# Reshaping a minibinder against NusB

A tyrosine on a target helix, flanked by amide and hydrophobic side chains, marks this site on N utilization substance protein B homolog (NusB) from Mycoplasmatota. The binder is an 88-residue helical miniprotein. Nothing here is measured: all structures and effects on binding are model predictions.

Target sequence: MNNDSSSKISEKDKRILFLLNKYKARMHIINCIYQSELFNKNLSIQEILENCGENQLNANEIESLKIIEAKYDVFTRIAKKFISEDWEWNRILPLSRAIIIYGEYELLFNDPRVVINEMVNISKIYSPNNDYKFINKVLDLVSKNVIKKNTKDEKEN

Starting binder: MSRREKFRAALIAEGFKAQIKVAFRVVKKKLREAGGSESSEILERAEEEVSYYREFLEKIKDEVPENFDDLKNLIDEFEEEIDRHVRQ

A model of the two together, with the target as the first chain:
Amino acid sequence: MNNDSSSKISEKDKRILFLLNKYKARMHIINCIYQSELFNKNLSIQEILENCGENQLNANEIESLKIIEAKYDVFTRIAKKFISEDWEWNRILPLSRAIIIYGEYELLFNDPRVVINEMVNISKIYSPNNDYKFINKVLDLVSKNVIKKNTKDEKEN
Amino acid sequence: MSRREKFRAALIAEGFKAQIKVAFRVVKKKLREAGGSESSEILERAEEEVSYYREFLEKIKDEVPENFDDLKNLIDEFEEEIDRHVRQ
Repeated sequence: MNNDSSSKISEKDKRILFLLNKYKARMHIINCIYQSELFNKNLSIQEILENCGENQLNANEIESLKIIEAKYDVFTRIAKKFISEDWEWNRILPLSRAIIIYGEYELLFNDPRVVINEMVNISKIYSPNNDYKFINKVLDLVSKNVIKKNTKDEKEN
Repeated sequence: MSRREKFRAALIAEGFKAQIKVAFRVVKKKLREAGGSESSEILERAEEEVSYYREFLEKIKDEVPENFDDLKNLIDEFEEEIDRHVRQ
């Protein structure tokens, strides 16, 4: 601990650190997907667990990855549908593909505005290019065209 | 450098380091398991990823001044592993 007690982190700084740790936790799952995307390999929880080494997965992360594994072909097919005709999925950066796949997973359970904002923030932090714009577009199209289980709420607006 | 800039720099460096380490581990495993033409494809893909890492490091070098050497060394280690297999 810093020996200067006046250096105690403010409430605003505590919130920033909390949000950053939240994004780091999501990144852990995204990196698991990333290792499969590097060589265009289907996601395999068995291979991820064999390759963990010191990067241990907790029970919640394993459960998330099992669902992502089960829906991997569907998520990939959906993402390919909404990329531009001039683009090939396999030419998109492996990390950006992993973020899109994880975003599709989160869209099953969470508010699209929250999910898209969080995936964009992760891309801005961990990716060197402007892929966050592309990720935003793809996930927005997925949310509007594929996730229809809450169509009742659309009539209230 | 502000406190927020230091936190952002640490976050960028940590995430980038994790990305490189995952890729490096996967490449090493695939090269151990590969035969012939599979090795060539793995090496080509690994070289593309290393090229991407170097390009990204150059773009962010002023944002991560305290982490630059560590990141560069990690990328260099990865490239050295690729080069060993290319010489074979």

That tyrosine is target Tyr34. Each step mutates the parent, the best binder so far, which is replaced only when a variant improves on it.

## Step 1: R25L/V27W/I42F

Problem: What is the verdict on R25L/V27W/I42F?

Solution: Strongly detrimental, by prediction. In the parent, Arg25 hydrogen-bonds to the backbone of target Asn51, while Val27 and Ile42 rest against target Phe39. The variant cannot be placed reliably, so crowding around Phe39 is only a possible explanation.

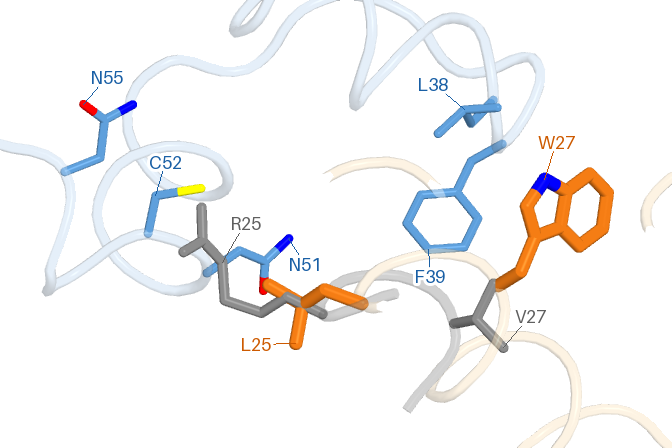
R25L and V27W near target Phe39 and Asn51, with old side chains gray, new ones orange and target residues blue. The close-ups each come from a single predicted structure, whose polar contacts are dashed; the text goes by what most predictions agree on, which may be fewer bonds.

## Step 2: G15K/K59L

Problem: Would G15K/K59L bind less well than the parent?

Solution: Yes, much less well in the model. Gly15 grazes target Tyr126, whereas lysine presses against it and Met27. Leu59 makes closer contact with target Pro128. Despite the added contact, a long, charged side chain may fit poorly at position 15.

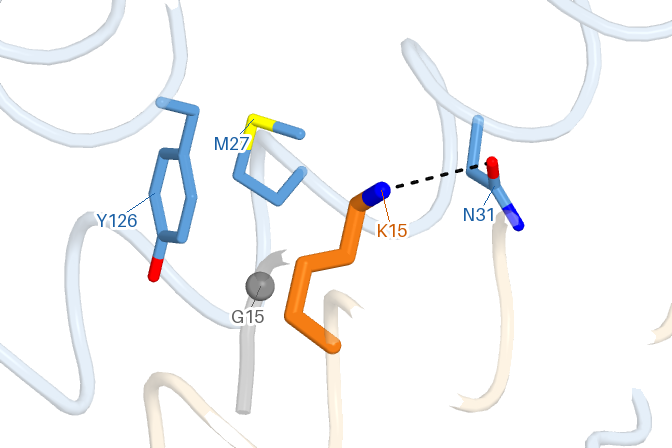
G15K beside target Met27, Asn31 and Tyr126.

## Step 3: R4E/F56Q

Problem: Does R4E/F56Q improve complementarity with the target?

Solution: Yes, predicted binding improves, and this becomes the parent. Position 4 stays against target Ile16 despite reversing charge. Phe56 lies on target Ser127 and Pro128; Gln56 meets Tyr126 instead, as does binder Phe16. A flexible amide may suit this loop edge better than a ring.

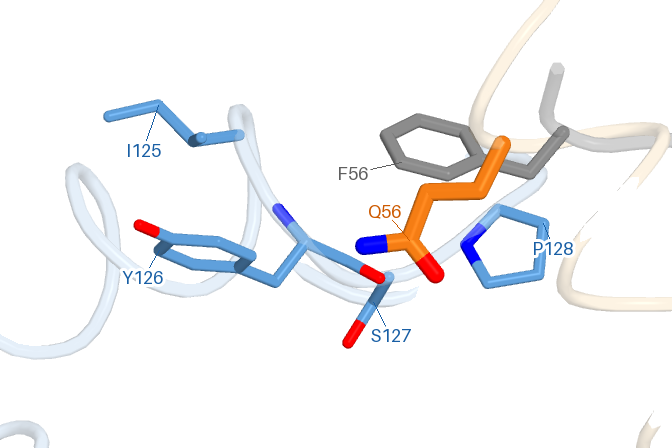
F56Q beside target Ile125, Tyr126, Ser127 and Pro128.

## Step 4: I12E/Q56F

Problem: Would I12E/Q56F bind more weakly than the parent, or more strongly?

Solution: More weakly, the model suggests. Glu12 brings charge against hydrophobic target Ile125 and loses the hydrogen bond from Ile12's backbone to target Tyr126. Phe56 regains target Ser127 and Pro128, but binder Phe16 leaves Tyr126. Either mutation could be responsible.

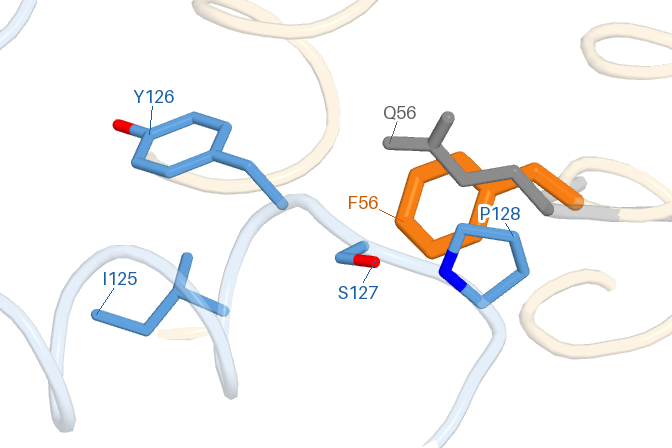
Q56F beside target Ile125, Tyr126, Ser127 and Pro128.

## Step 5: L11N/F16I

Problem: How does L11N/F16I bind compared with the parent?

Solution: About equally, by prediction. Asn11 keeps leucine's contact with target Leu20 and adds Lys24, while isoleucine replaces phenylalanine against target Tyr126. Binder Ile12 loses its backbone hydrogen bond, so that loss need not be costly.

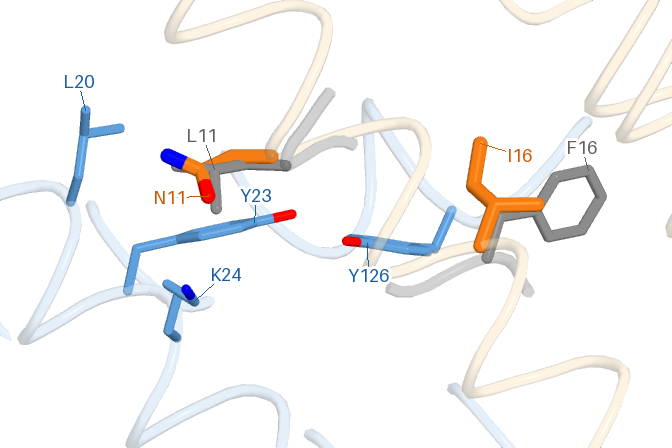
L11N and F16I with target Leu20, Tyr23, Lys24 and Tyr126.

## Step 6: A23T/E49W

Problem: What is the verdict on A23T/E49W?

Solution: A large predicted loss. Ala23 and Glu49 both lie against target Tyr34 and Leu38. Trp49 gives up glutamate's hydrogen bond to Tyr34 and contacts target Leu38 and Phe39. Thr23 forms its own bond to Tyr34, but the added bulk probably disturbs a close fit.

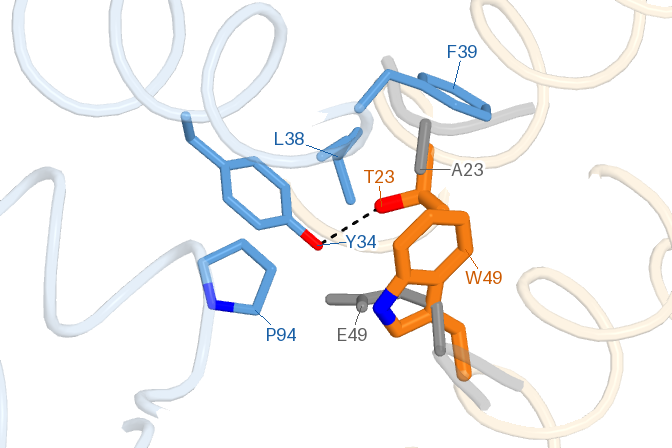
A23T and E49W with target Tyr34, Leu38, Phe39 and Pro94.

## Step 7: L11V/V22T/K30H

Problem: Would L11V/V22T/K30H bind less well than the parent?

Solution: No, it is predicted to bind better and is carried forward. Val11 adds target Tyr23 and Lys24 to leucine's Leu20 contact. Thr22 keeps valine's shape and its contact with target Gln35, while gaining a hydrogen bond to Asn31. His30, like lysine, rests on target Phe39. The gain cannot be assigned to any one mutation.

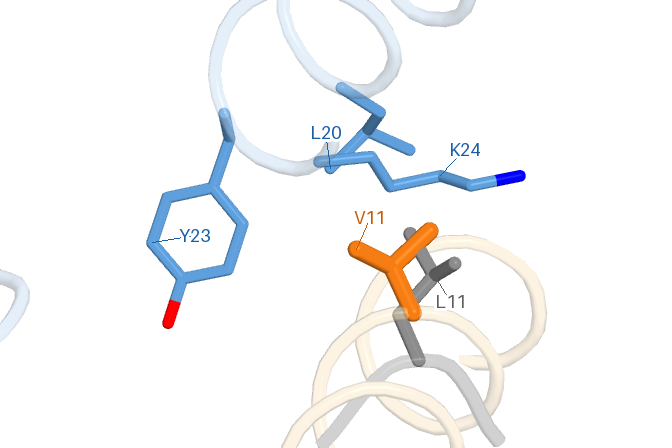
L11V beside target Leu20, Tyr23 and Lys24.

## Step 8: R3E/Y52A/Y53F

Problem: Does R3E/Y52A/Y53F improve complementarity?

Solution: No, computed binding is about unchanged. Glu3 loses arginine's faint contact with target Asp13, and Ala52 still reaches target Pro128. Phe53 lacks the hydroxyl that bonds to target Tyr34, suggesting that this bond is dispensable here.

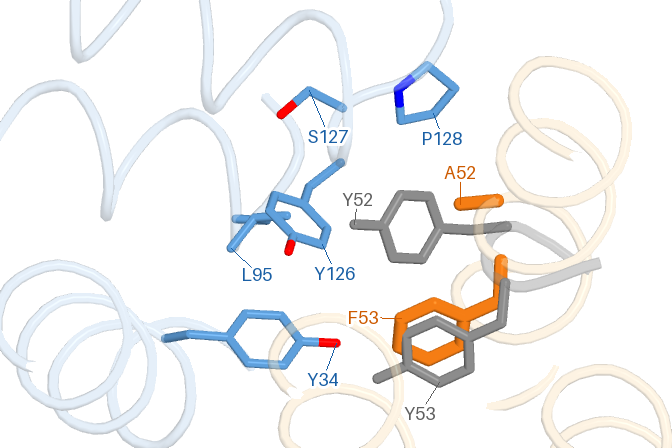
Y52A and Y53F near target Tyr34, Tyr126 and Pro128.

## Step 9: V26Y/K59M

Problem: Would V26Y/K59M bind more weakly, or more strongly?

Solution: Far more weakly, by prediction. Val26 nestles among target Gln35, Leu38 and Phe39. Tyrosine leaves Leu38, reaches target Asn51 and hydrogen-bonds to Glu47, while binder Thr22 loses its packing against target Asn31. The ring may displace the helix. However, Met59 settles on target Pro128 as Leu59 does in step 2, so losing lysine is also suspect.

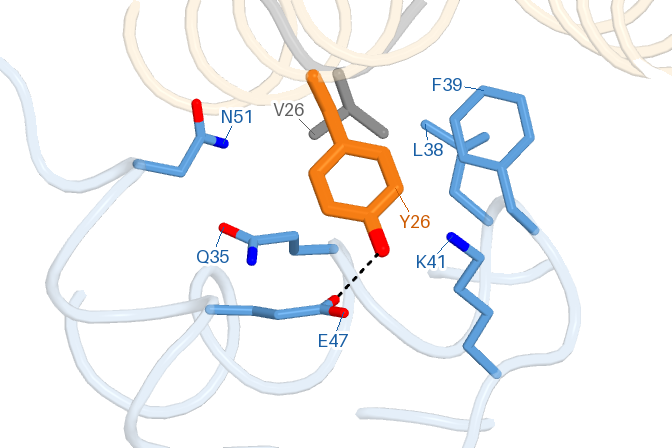
V26Y near target Gln35, Leu38, Phe39, Glu47 and Asn51.

## Step 10: E4D/Y52R

Problem: How does E4D/Y52R bind compared with the parent?

Solution: Much the same in the model. Asp4 stays on target Ile16. Arg52 retains target Pro128, adds Leu93 and Leu95, and hydrogen-bonds to Tyr34 and the Tyr126 backbone. Losses elsewhere, including binder Val26's contact with target Gln35, may offset these gains.

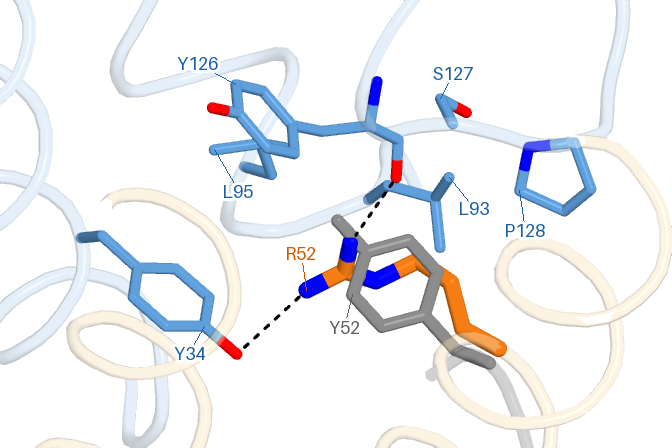
Y52R among target Tyr34, Leu93, Leu95, Tyr126 and Pro128.

## Step 11: Q19L/Y52A

Problem: What is the verdict on Q19L/Y52A?

Solution: Beneficial, by prediction, so it becomes the parent. Gln19 touches target Tyr34 and Leu95; leucine also reaches Met27, Asn31 and Tyr126, filling a largely hydrophobic hollow. Ala52 keeps target Pro128. Since Y52A also appears in the neutral step 8, Leu19 is the likelier contributor, though it is not tested alone.

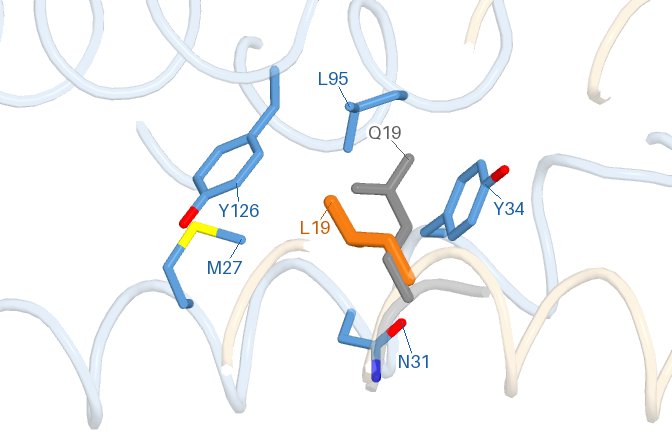
Q19L among target Met27, Asn31, Tyr34, Leu95 and Tyr126.

## Step 12: V27I/S39L/Y53H

Problem: Would V27I/S39L/Y53H bind less well than the parent?

Solution: No, about as well in the model. Ile27 preserves valine's packing on target Phe39, and His53 preserves tyrosine's hydrogen bond to target Tyr34. Binder position 39 has no lasting target contact as either serine or leucine.

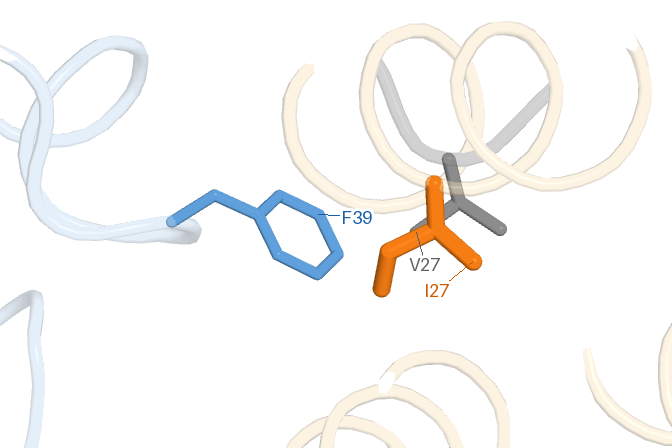
V27I beside target Phe39.

## Step 13: L19Q/Q56F

Problem: Does L19Q/Q56F improve complementarity?

Solution: No, predicted binding worsens sharply. Gln19 retains only target Tyr34 from leucine's hollow. In this parent, Gln56 hydrogen-bonds to the backbone of target Lys124 and Ile125; phenylalanine adds contact with Pro128 but cannot make those bonds. Both losses plausibly matter.

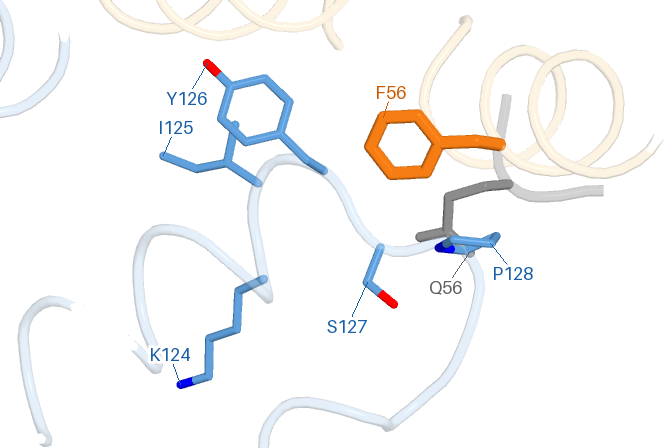
Q56F beside target Lys124, Ile125, Tyr126 and Pro128.

## Step 14: F7L/V27I

Problem: Would F7L/V27I bind more weakly, or more strongly?

Solution: Probably neither; the predictions are roughly equal. Phe7 skims target Ile16 and Leu20, and Leu7 skims Leu17 and Leu20, so little seems at stake. Ile27 again replaces valine against target Phe39.

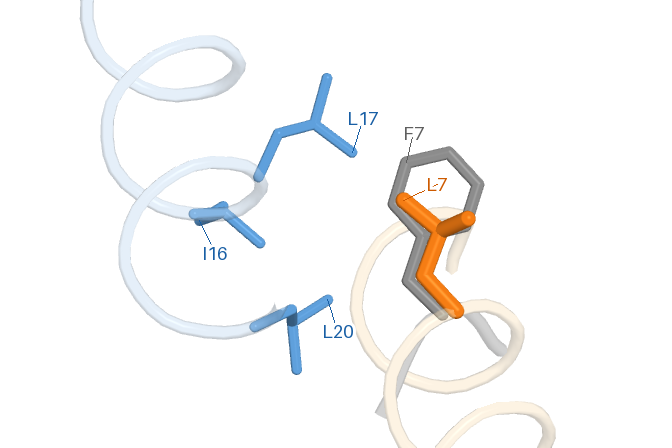
F7L near target Ile16, Leu17 and Leu20.

## Step 15: A18G/S40P/I75L

Problem: How does A18G/S40P/I75L bind compared with the parent?

Solution: Comparably, by prediction. Position 18 hydrogen-bonds to target Asn31 through its backbone, which glycine preserves. Binder positions 40 and 75 make no persistent target contact before or after.

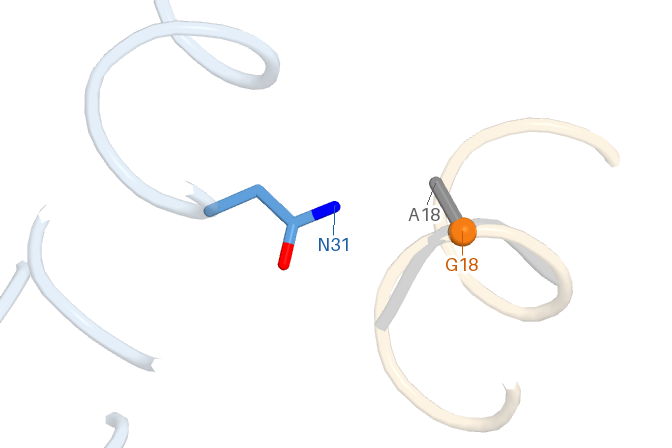
A18G beside target Asn31.

## Step 16: D69E/H85Y

Problem: What is the verdict on D69E/H85Y?

Solution: Neutral in the model. Both positions belong to the binder's third helix, and neither engages the target steadily with its old or new side chain.

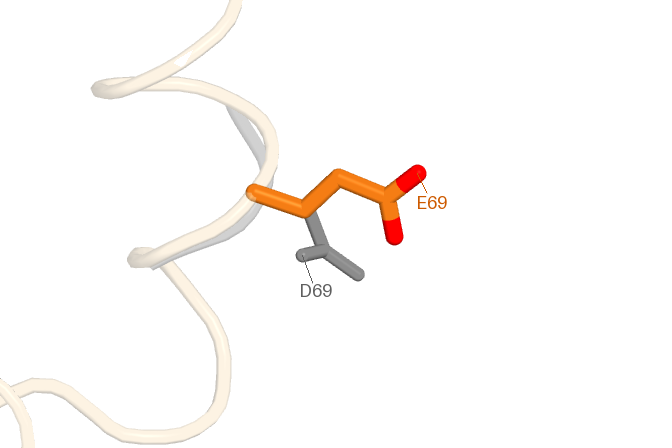
D69E, with no target residue close enough to be drawn.

## Step 17: V11E/R45N/E49D

Problem: Would V11E/R45N/E49D bind less well than the parent?

Solution: Yes, predicted binding is weaker. Glu11 keeps target Leu20 and Tyr23 and forms a salt bridge with Lys24. However, Asn45 loses arginine's packing on target Phe39 and Pro94, and Asp49 loses glutamate's Tyr34 hydrogen bond and its packing on Tyr34, Leu38 and Pro94. These shorter side chains apparently cannot span the gap.

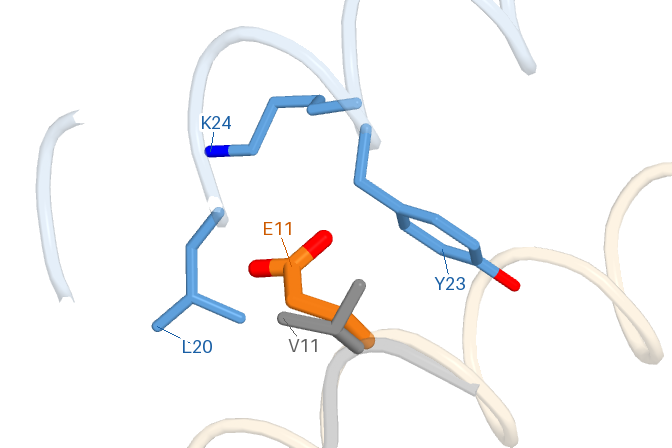
V11E beside target Leu20, Tyr23 and Lys24.

## The resulting design

The best design comes from step 11 and carries R4E/L11V/Q19L/V22T/K30H/Y52A/F56Q. It is predicted to bind far better than the starting binder, with a confidently modelled interface.

Final binder: MSREEKFRAAVIAEGFKALIKTAFRVVKKHLREAGGSESSEILERAEEEVSAYREQLEKIKDEVPENFDDLKNLIDEFEEEIDRHVRQ

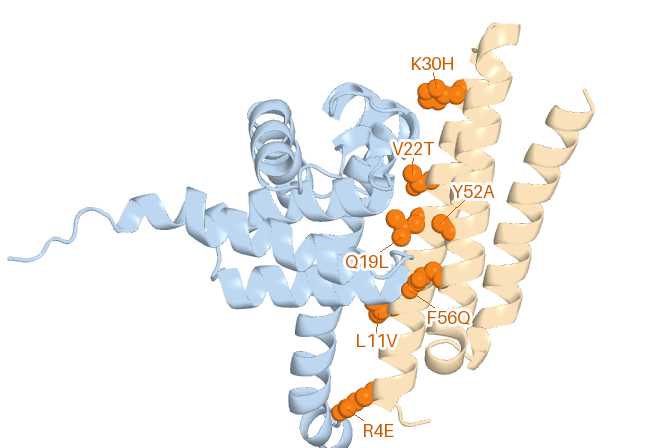
The final complex, with target pale blue, binder pale orange and side chains differing from the start as orange spheres.

## What this target wants

On the binder's first helix, the predictions favor leucine at 19, between target Met27, Tyr34, Leu95 and Tyr126, and threonine at 22, bonding to target Asn31. Compact side chains suit the rest: valine at 11 by target Leu20 and Tyr23, and Ala23, Val26 and valine or isoleucine at 27 along target Leu38 and Phe39.

On the second helix, they favor long side chains at 45 and 49, with Glu49 bonding to target Tyr34, and glutamine at 56 to meet the backbone of target Lys124 and Ile125. Binder positions 7, 52 and 53 appear tolerant.

The predictions argue against large rings at binder positions 26, 27, 42, 49 and 56, charge at 12 or 15, and hydrophobic replacements for Lys59. These mutations all come in combinations, so each warning remains an inference. Extra contacts alone do not ensure better predicted binding.